Q: What surface of the target does the binder cover?

A: The target is a peroxiredoxin from the Terrabacteria group. The binder, a 90-residue minibinder, lays two helices across a short helix and neighbouring loops, where nonpolar side chains sit beside exposed aspartates. All structures and outcomes here are computed predictions, not measurements.

Q: The target sequence is: MTGKAVISLTTGLEDPERVTVAFLVAVGAAEEGRPTLMFLTKEAVRLVVPGTATGTACTGCPPLETLMKRYRAAGGTYLACPICVDAKGLDGTGFIDGAEVGGTVPMWRWIGDEGATTFSY

The starting binder is: SNEEEEEELEEEIMEQLESFMRFLMGIFEEYAQEGDSEQVMRFIRRKIRRFMERVARRGVSPKLRRKVERILRRFMRELMREMMAEKKKS

Here is the predicted structure of the unmutated complex.
Amino acid sequence: MTGKAVISLTTGLEDPERVTVAFLVAVGAAEEGRPTLMFLTKEAVRLVVPGTATGTACTGCPPLETLMKRYRAAGGTYLACPICVDAKGLDGTGFIDGAEVGGTVPMWRWIGDEGATTFSY
Amino acid sequence: SNEEEEEELEEEIMEQLESFMRFLMGIFEEYAQEGDSEQVMRFIRRKIRRFMERVARRGVSPKLRRKVERILRRFMRELMREMMAEKKKS
């Protein structure tokens, strides 16, 4: 029985290395068979807009788009905080597969009584 | 054909509408307990107005536009009902 993981990511492509590390952790959790959720706030909500990750590959880093494909293929999902989505001029229409708008209420509901191992970036 | 193109556009608009309503519900959930229900609903009405402007710019048929408007009005009534229920709990 493999416990849940939540990766809280508040950083966007202003720091692509941090985002890449967050996705390496998320991919690792999901590929191990854990139910895995990325909770996106601040600039990170932009990551689920189609095309945003395209071409991101900092020196010595795997391509972000490849990590995101692996994450989704392993069953990973996203919640993008609605307040932050609004603050960035977005409204959730057209987000990538596996991404939904949702704040702390659905996040805690997803965590449930079982709990989750959490990481923050 | 025009019929296939209209069906594809309607499917796209309905998917966008569903995503947009989830966004509005998310806003409502995060703000509903902060107290000023009038401000939250005014904000939501503004977002709906802007969404409808985008729909109109896509060249949707008047029938589809009215369908979207009816769905959003029903959604707003449901949010108001939930807001009233939350006030009675406090």

Each mutant is built on the parent, the best design so far, and all substitutions are in the binder. What does Gly26Ala/Tyr31Pro/Arg54Met do?

A: It is inferior by the score. Ala26 rests against target Pro82 and Pro31 reaches target Val105, but Met54 cannot keep arginine's salt bridge to target Asp91. The binder's Phe20 and Phe23 also leave that aspartate, and proline may strain the first helix.

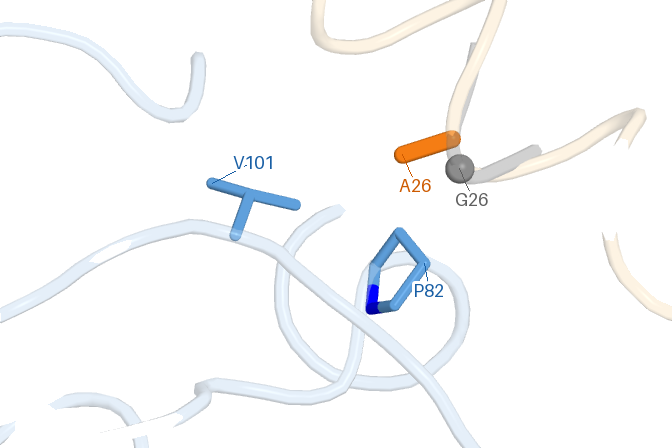
Gly26Ala beside target Pro82 and Val101, with the old side chain gray, the new one orange and target residues blue. Here and below, any dashes link polar atoms that lie close in one sampled model; the text follows the consensus of the predictions, so the two can differ.

Q: What about Phe20Lys/Arg22Trp/Ile27Trp/Tyr31Gln?

A: This is predicted to be very harmful, with no reliable placement of the binder. In the parent, Phe20, Arg22 and Ile27 meet target Asp91, Glu100 and Pro82 respectively. Two bulky tryptophans may not fit there.

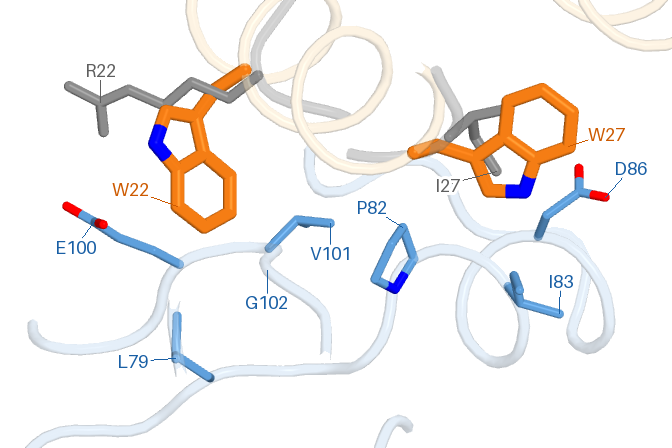
Ile27Trp and Arg22Trp, overlaid on the parent's pose, near target Pro82, Ile83, Asp86 and Glu100.

Q: And Gly26Ala/Ile27Leu/Glu30Ser?

A: The mutant is superior by the score and becomes the parent. Ala26 meets target Pro82 and Val101, while Leu27 extends beyond Pro82 to target Ile83 and Asp86. Ser30 stays on Ile83 but gives up glutamate's hydrogen bonds to target Thr104. Closer nonpolar packing probably outweighs that loss, though the credit cannot be divided.

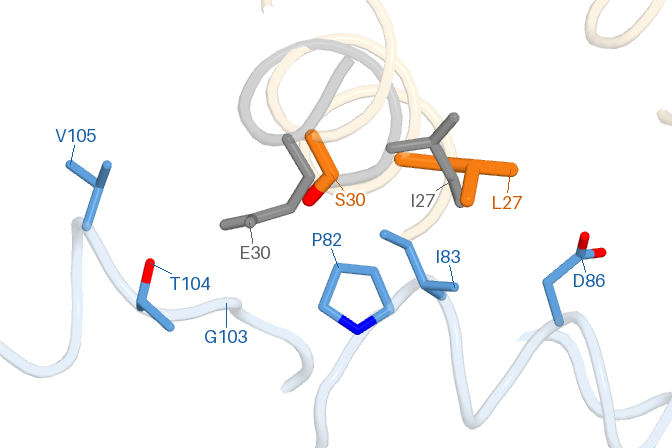
Glu30Ser and Ile27Leu with target Pro82, Ile83, Asp86 and Thr104.

Q: How does Gln16Arg/Phe20Ala/Phe23Leu fare?

A: It is predicted to be harmful. Arg16 gains a salt bridge to target Asp91, but the binder's Arg54 loses its own, and Ala20 only grazes that residue. Leu23 keeps phenylalanine's contacts, though a smaller side chain may fill the space less well.

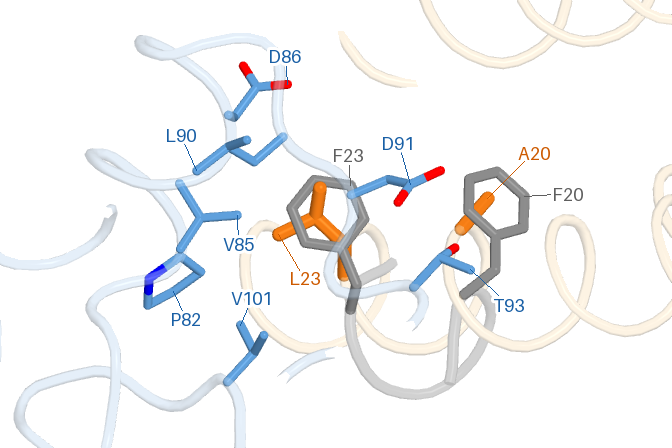
Phe23Leu and Phe20Ala with target Pro82, Val85, Asp86 and Asp91.

Q: What follows from Gln16Tyr/Phe20Val/Leu27Met/Arg54Gln?

A: The result is far inferior by the score, and its docking is uncertain. Phe20's ring and Arg54's charge both disappear from beside target Asp91, a plausible cause, although contacts with target Thr93 and Pro82 are altered too.

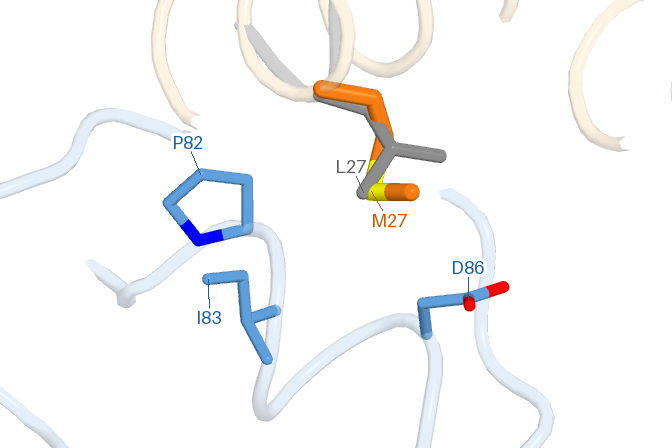
Leu27Met, overlaid on the parent's pose, with target Pro82, Ile83 and Asp86.

Q: What does Ser19Ala/Phe43Lys bring?

A: The pair is predicted to be helpful and is carried forward. On the second helix, Lys43 replaces a ring lying against target Asp86 with a salt bridge, a natural match for an exposed carboxylate. Ala19 touches target Thr93 more lightly than serine does, but may stabilize the first helix.

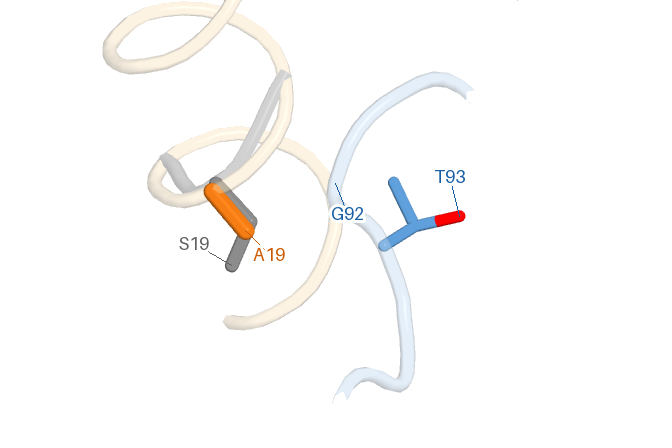
Ser19Ala beside target Gly92 and Thr93.

Q: And Phe20Leu/Phe23Trp/Gln33Arg?

A: By the score, it is far inferior. Trp23 trades target Asp86 and Asp91 for Gly92, Thr93 and Val101, while the binder's Leu20 and Arg54 both lose Asp91. Arg33 reaches target Val105, but the larger ring seems to disturb the centre of the interface.

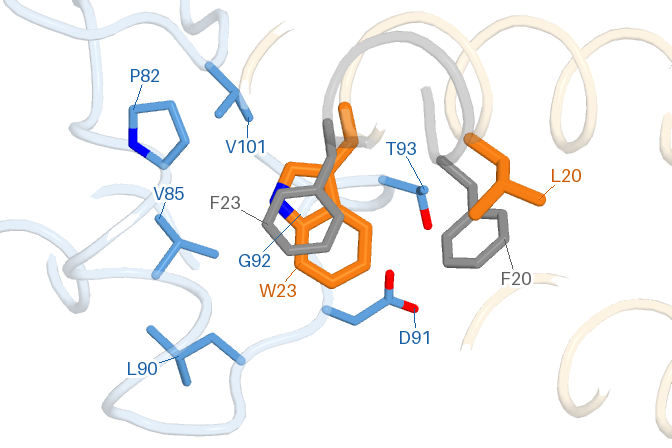
Phe23Trp and Phe20Leu with target Val85, Asp91, Gly92, Thr93 and Val101.

Q: What about Arg22Ile/Leu27Phe?

A: These are predicted to be very harmful. Of leucine's three target partners, Phe27 keeps only Asp86, and the binder's Lys43 loses its salt bridge there, which suggests crowding. Arg22 has no stable partner in this parent, and Ile22 merely brushes target Val101.

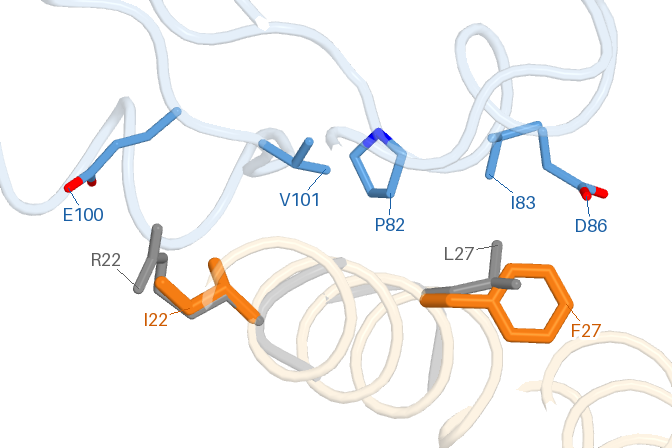
Leu27Phe and Arg22Ile with target Pro82, Ile83, Asp86 and Val101.

Q: How does Phe20Leu/Arg22Lys/Phe23Met/Lys43Phe compare?

A: It is far inferior by the score, with no dependable binding geometry. The mutant removes both rings from around target Asp91 and one positive charge from target Asp86, so it may weaken two anchors at once.

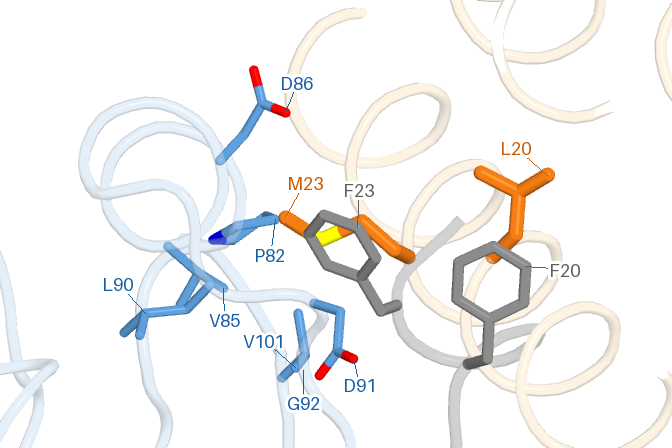
Phe23Met and Phe20Leu near target Val85, Asp86 and Asp91.

Q: And Glu11Arg/Arg22Lys/Lys47Asn/Met84Glu?

A: This set is predicted to be helpful, making it the new parent. Asn47 hydrogen-bonds to target Asp86 in place of lysine's salt bridge, and the binder's Arg46 now bridges to that aspartate. The shorter side chain may make room for the arginine. The other three positions have no lasting target contact, but could contribute indirectly.

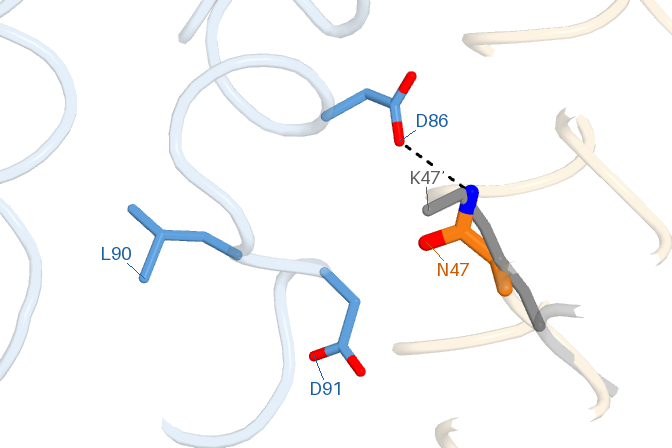
Lys47Asn with target Asp86, Leu90 and Asp91.

Q: What does Glu7Ala/Met25Arg/Glu34Ser/Arg42Glu do?

A: It is predicted to be harmless, with no clear gain, so the parent stays. None of these positions holds the target before or after, which probably explains the tolerance.

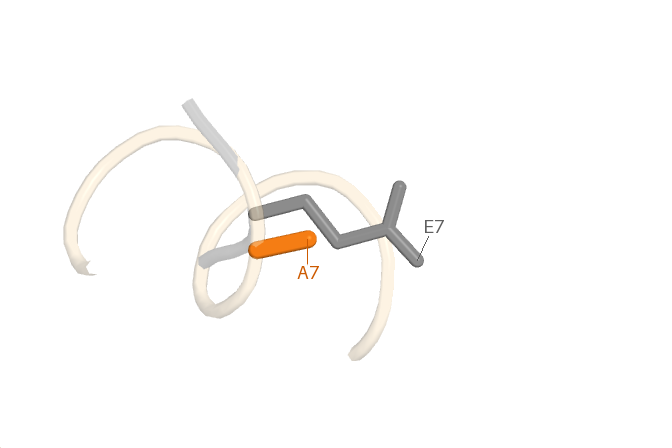
Glu7Ala, with no target residue close enough to be drawn.

Q: What about Arg46Met/Arg50Gln?

A: The score marks it as inferior. Met46 loses the salt bridge to target Asp86, and Gln50 loses a faint touch on target Gly89. Removing two positive charges near an acidic surface is the likely cost.

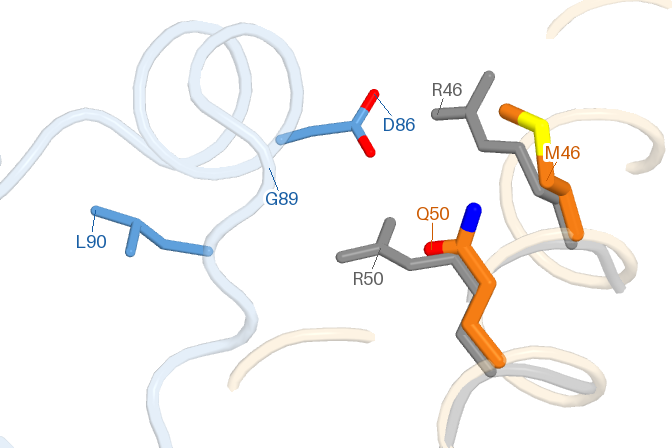
Arg50Gln and Arg46Met with target Asp86, Gly89 and Leu90.

Q: And Tyr31Ala/Glu53Arg?

A: It is about level by the score and is not kept. Tyr31 lies against target Ile83 in this parent, whereas alanine scarcely reaches it, and position 53 stays clear of the target. The binder's Lys43 also loses its bridge to target Asp86, so neither contact seems essential here.

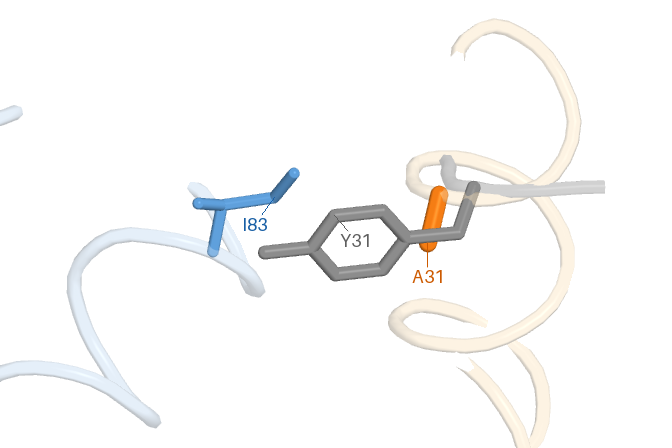
Tyr31Ala beside target Ile83.

Q: How does Gln16Met/Lys22Tyr/Asn47Gly/Arg54Lys fare?

A: The prediction is that it is very harmful, and no trustworthy complex emerges. Glycine cannot make Asn47's hydrogen bond to target Asp86 and may loosen the second helix. Lys54 keeps the charge but may not reproduce arginine's pairing with target Asp91.

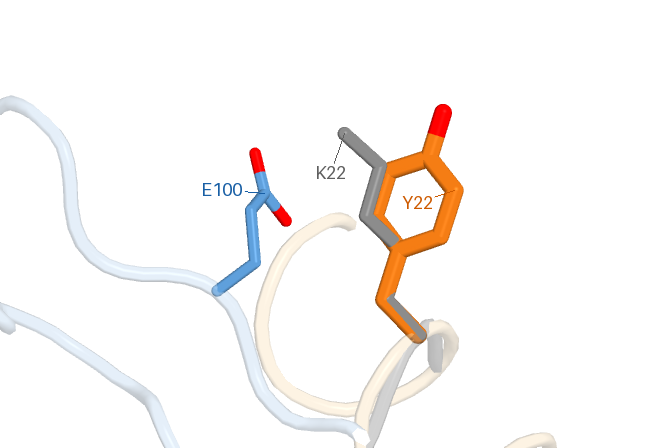
Lys22Tyr, overlaid on the parent's pose, near target Glu100.

Q: What comes of Ala19Gly/Gln33Glu/Glu69Arg?

A: It is far inferior by the score. Gly19 retains only a light touch on target Thr93, while the binder's Gln16 leaves Thr93 and its Phe20 and Phe23 leave target Asp91. Glycine's flexibility may unsettle this stretch of helix. Glu33 also loses a marginal contact with target Val105, and position 69 is away from the interface.

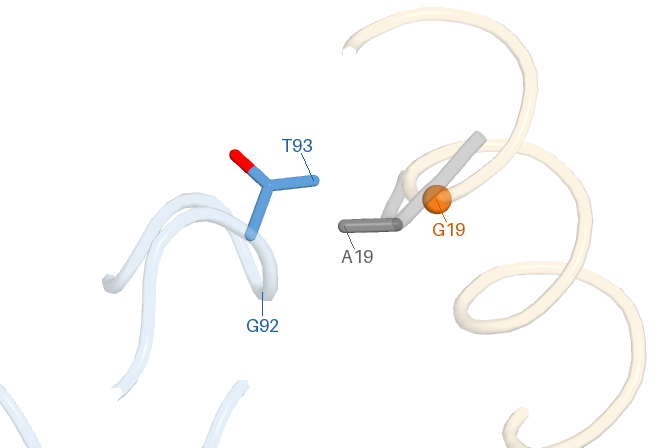
Ala19Gly beside target Gly92 and Thr93.

Q: And Gln16Asp/Lys63Arg?

A: The pair is predicted to be harmless but no better, leaving the parent unchanged. Asp16 rests on target Thr93 as glutamine does, and position 63 makes no stable contact either way.

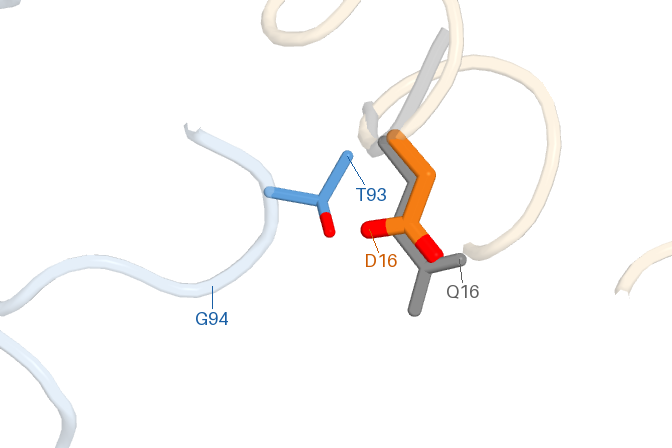
Gln16Asp with target Thr93 and Gly94.

Q: What about Phe23Ser/Ala26Thr/Gln33Met?

A: This mutant is far inferior by the score and cannot be placed with confidence. Serine is probably too small to replace the ring covering target Val85, Asp86 and Asp91, and branched Thr26 may crowd target Pro82 and Val101.

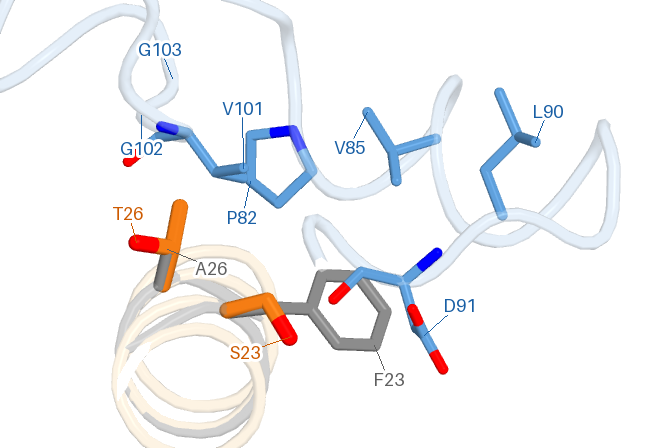
Phe23Ser and Ala26Thr, overlaid on the parent's pose, with target Pro82, Val85, Asp91 and Val101.

Q: What does Ala19Val/Leu27Phe do?

A: It is predicted to be harmful. Val19 presses on target Thr93 while the binder's Gln16 loses it. Phe27 keeps all of leucine's partners this time, but the binder's Lys43 again loses target Asp86. Extra bulk may displace neighbours at both sites.

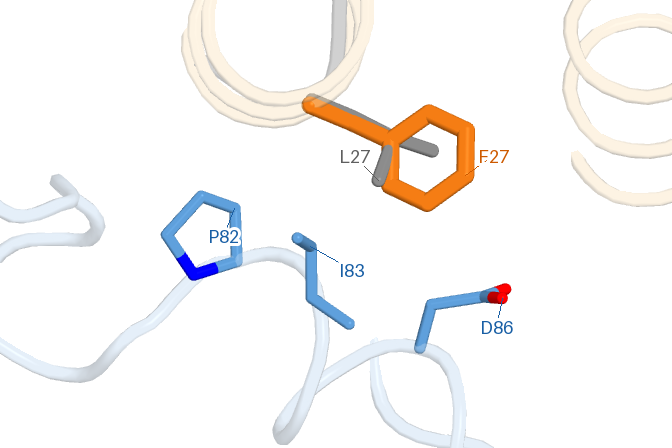
Leu27Phe with target Pro82, Ile83 and Asp86.

Q: Which design is best overall?

A: The standing parent, which combines Gly26Ala/Ile27Leu/Glu30Ser, Ser19Ala/Phe43Lys and Glu11Arg/Arg22Lys/Lys47Asn/Met84Glu. It is far superior to the start by the score, and its interface is predicted with confidence.

Its sequence is: SNEEEEEELEREIMEQLEAFMKFLMALFESYAQEGDSEQVMRKIRRNIRRFMERVARRGVSPKLRRKVERILRRFMRELMREMEAEKKKS

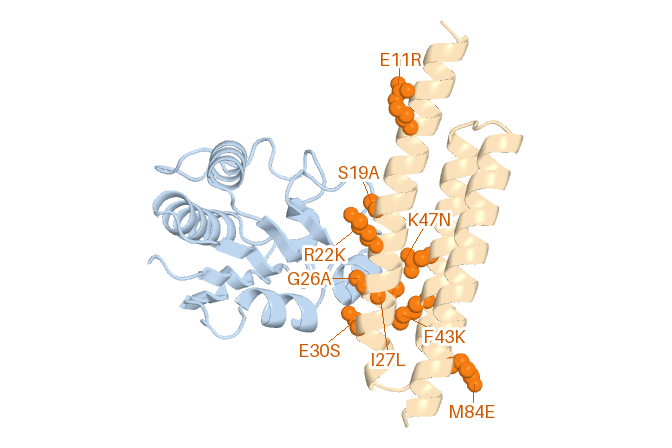
The final complex, with the target pale blue, the binder pale orange and side chains that differ from the start as orange spheres.

Q: What does this target want from a binder?

A: The predictions favor close packing from the first helix. The binder's Phe20 and Phe23 cover target Val85, Asp86 and Asp91, while small Ala26 and medium-sized Leu27 fit around target Pro82. The binder's Ser30 and Tyr31 border target Ile83, and its Gln16 and Phe51 meet target Thr93; positions 16 and 31 tolerate some change.

From the second helix, they favor positive charges and hydrogen-bond donors: Lys43, Arg46 and Asn47 for target Asp86, and Arg54 for target Asp91.

Since substitutions always come in groups, individual effects remain inferences. Still, the predictions argue against replacing the binder's Phe20, Phe23 or Arg54, putting an aromatic ring at 27, using glycine or valine instead of Ala19, or stripping positive charge from 46 and 50.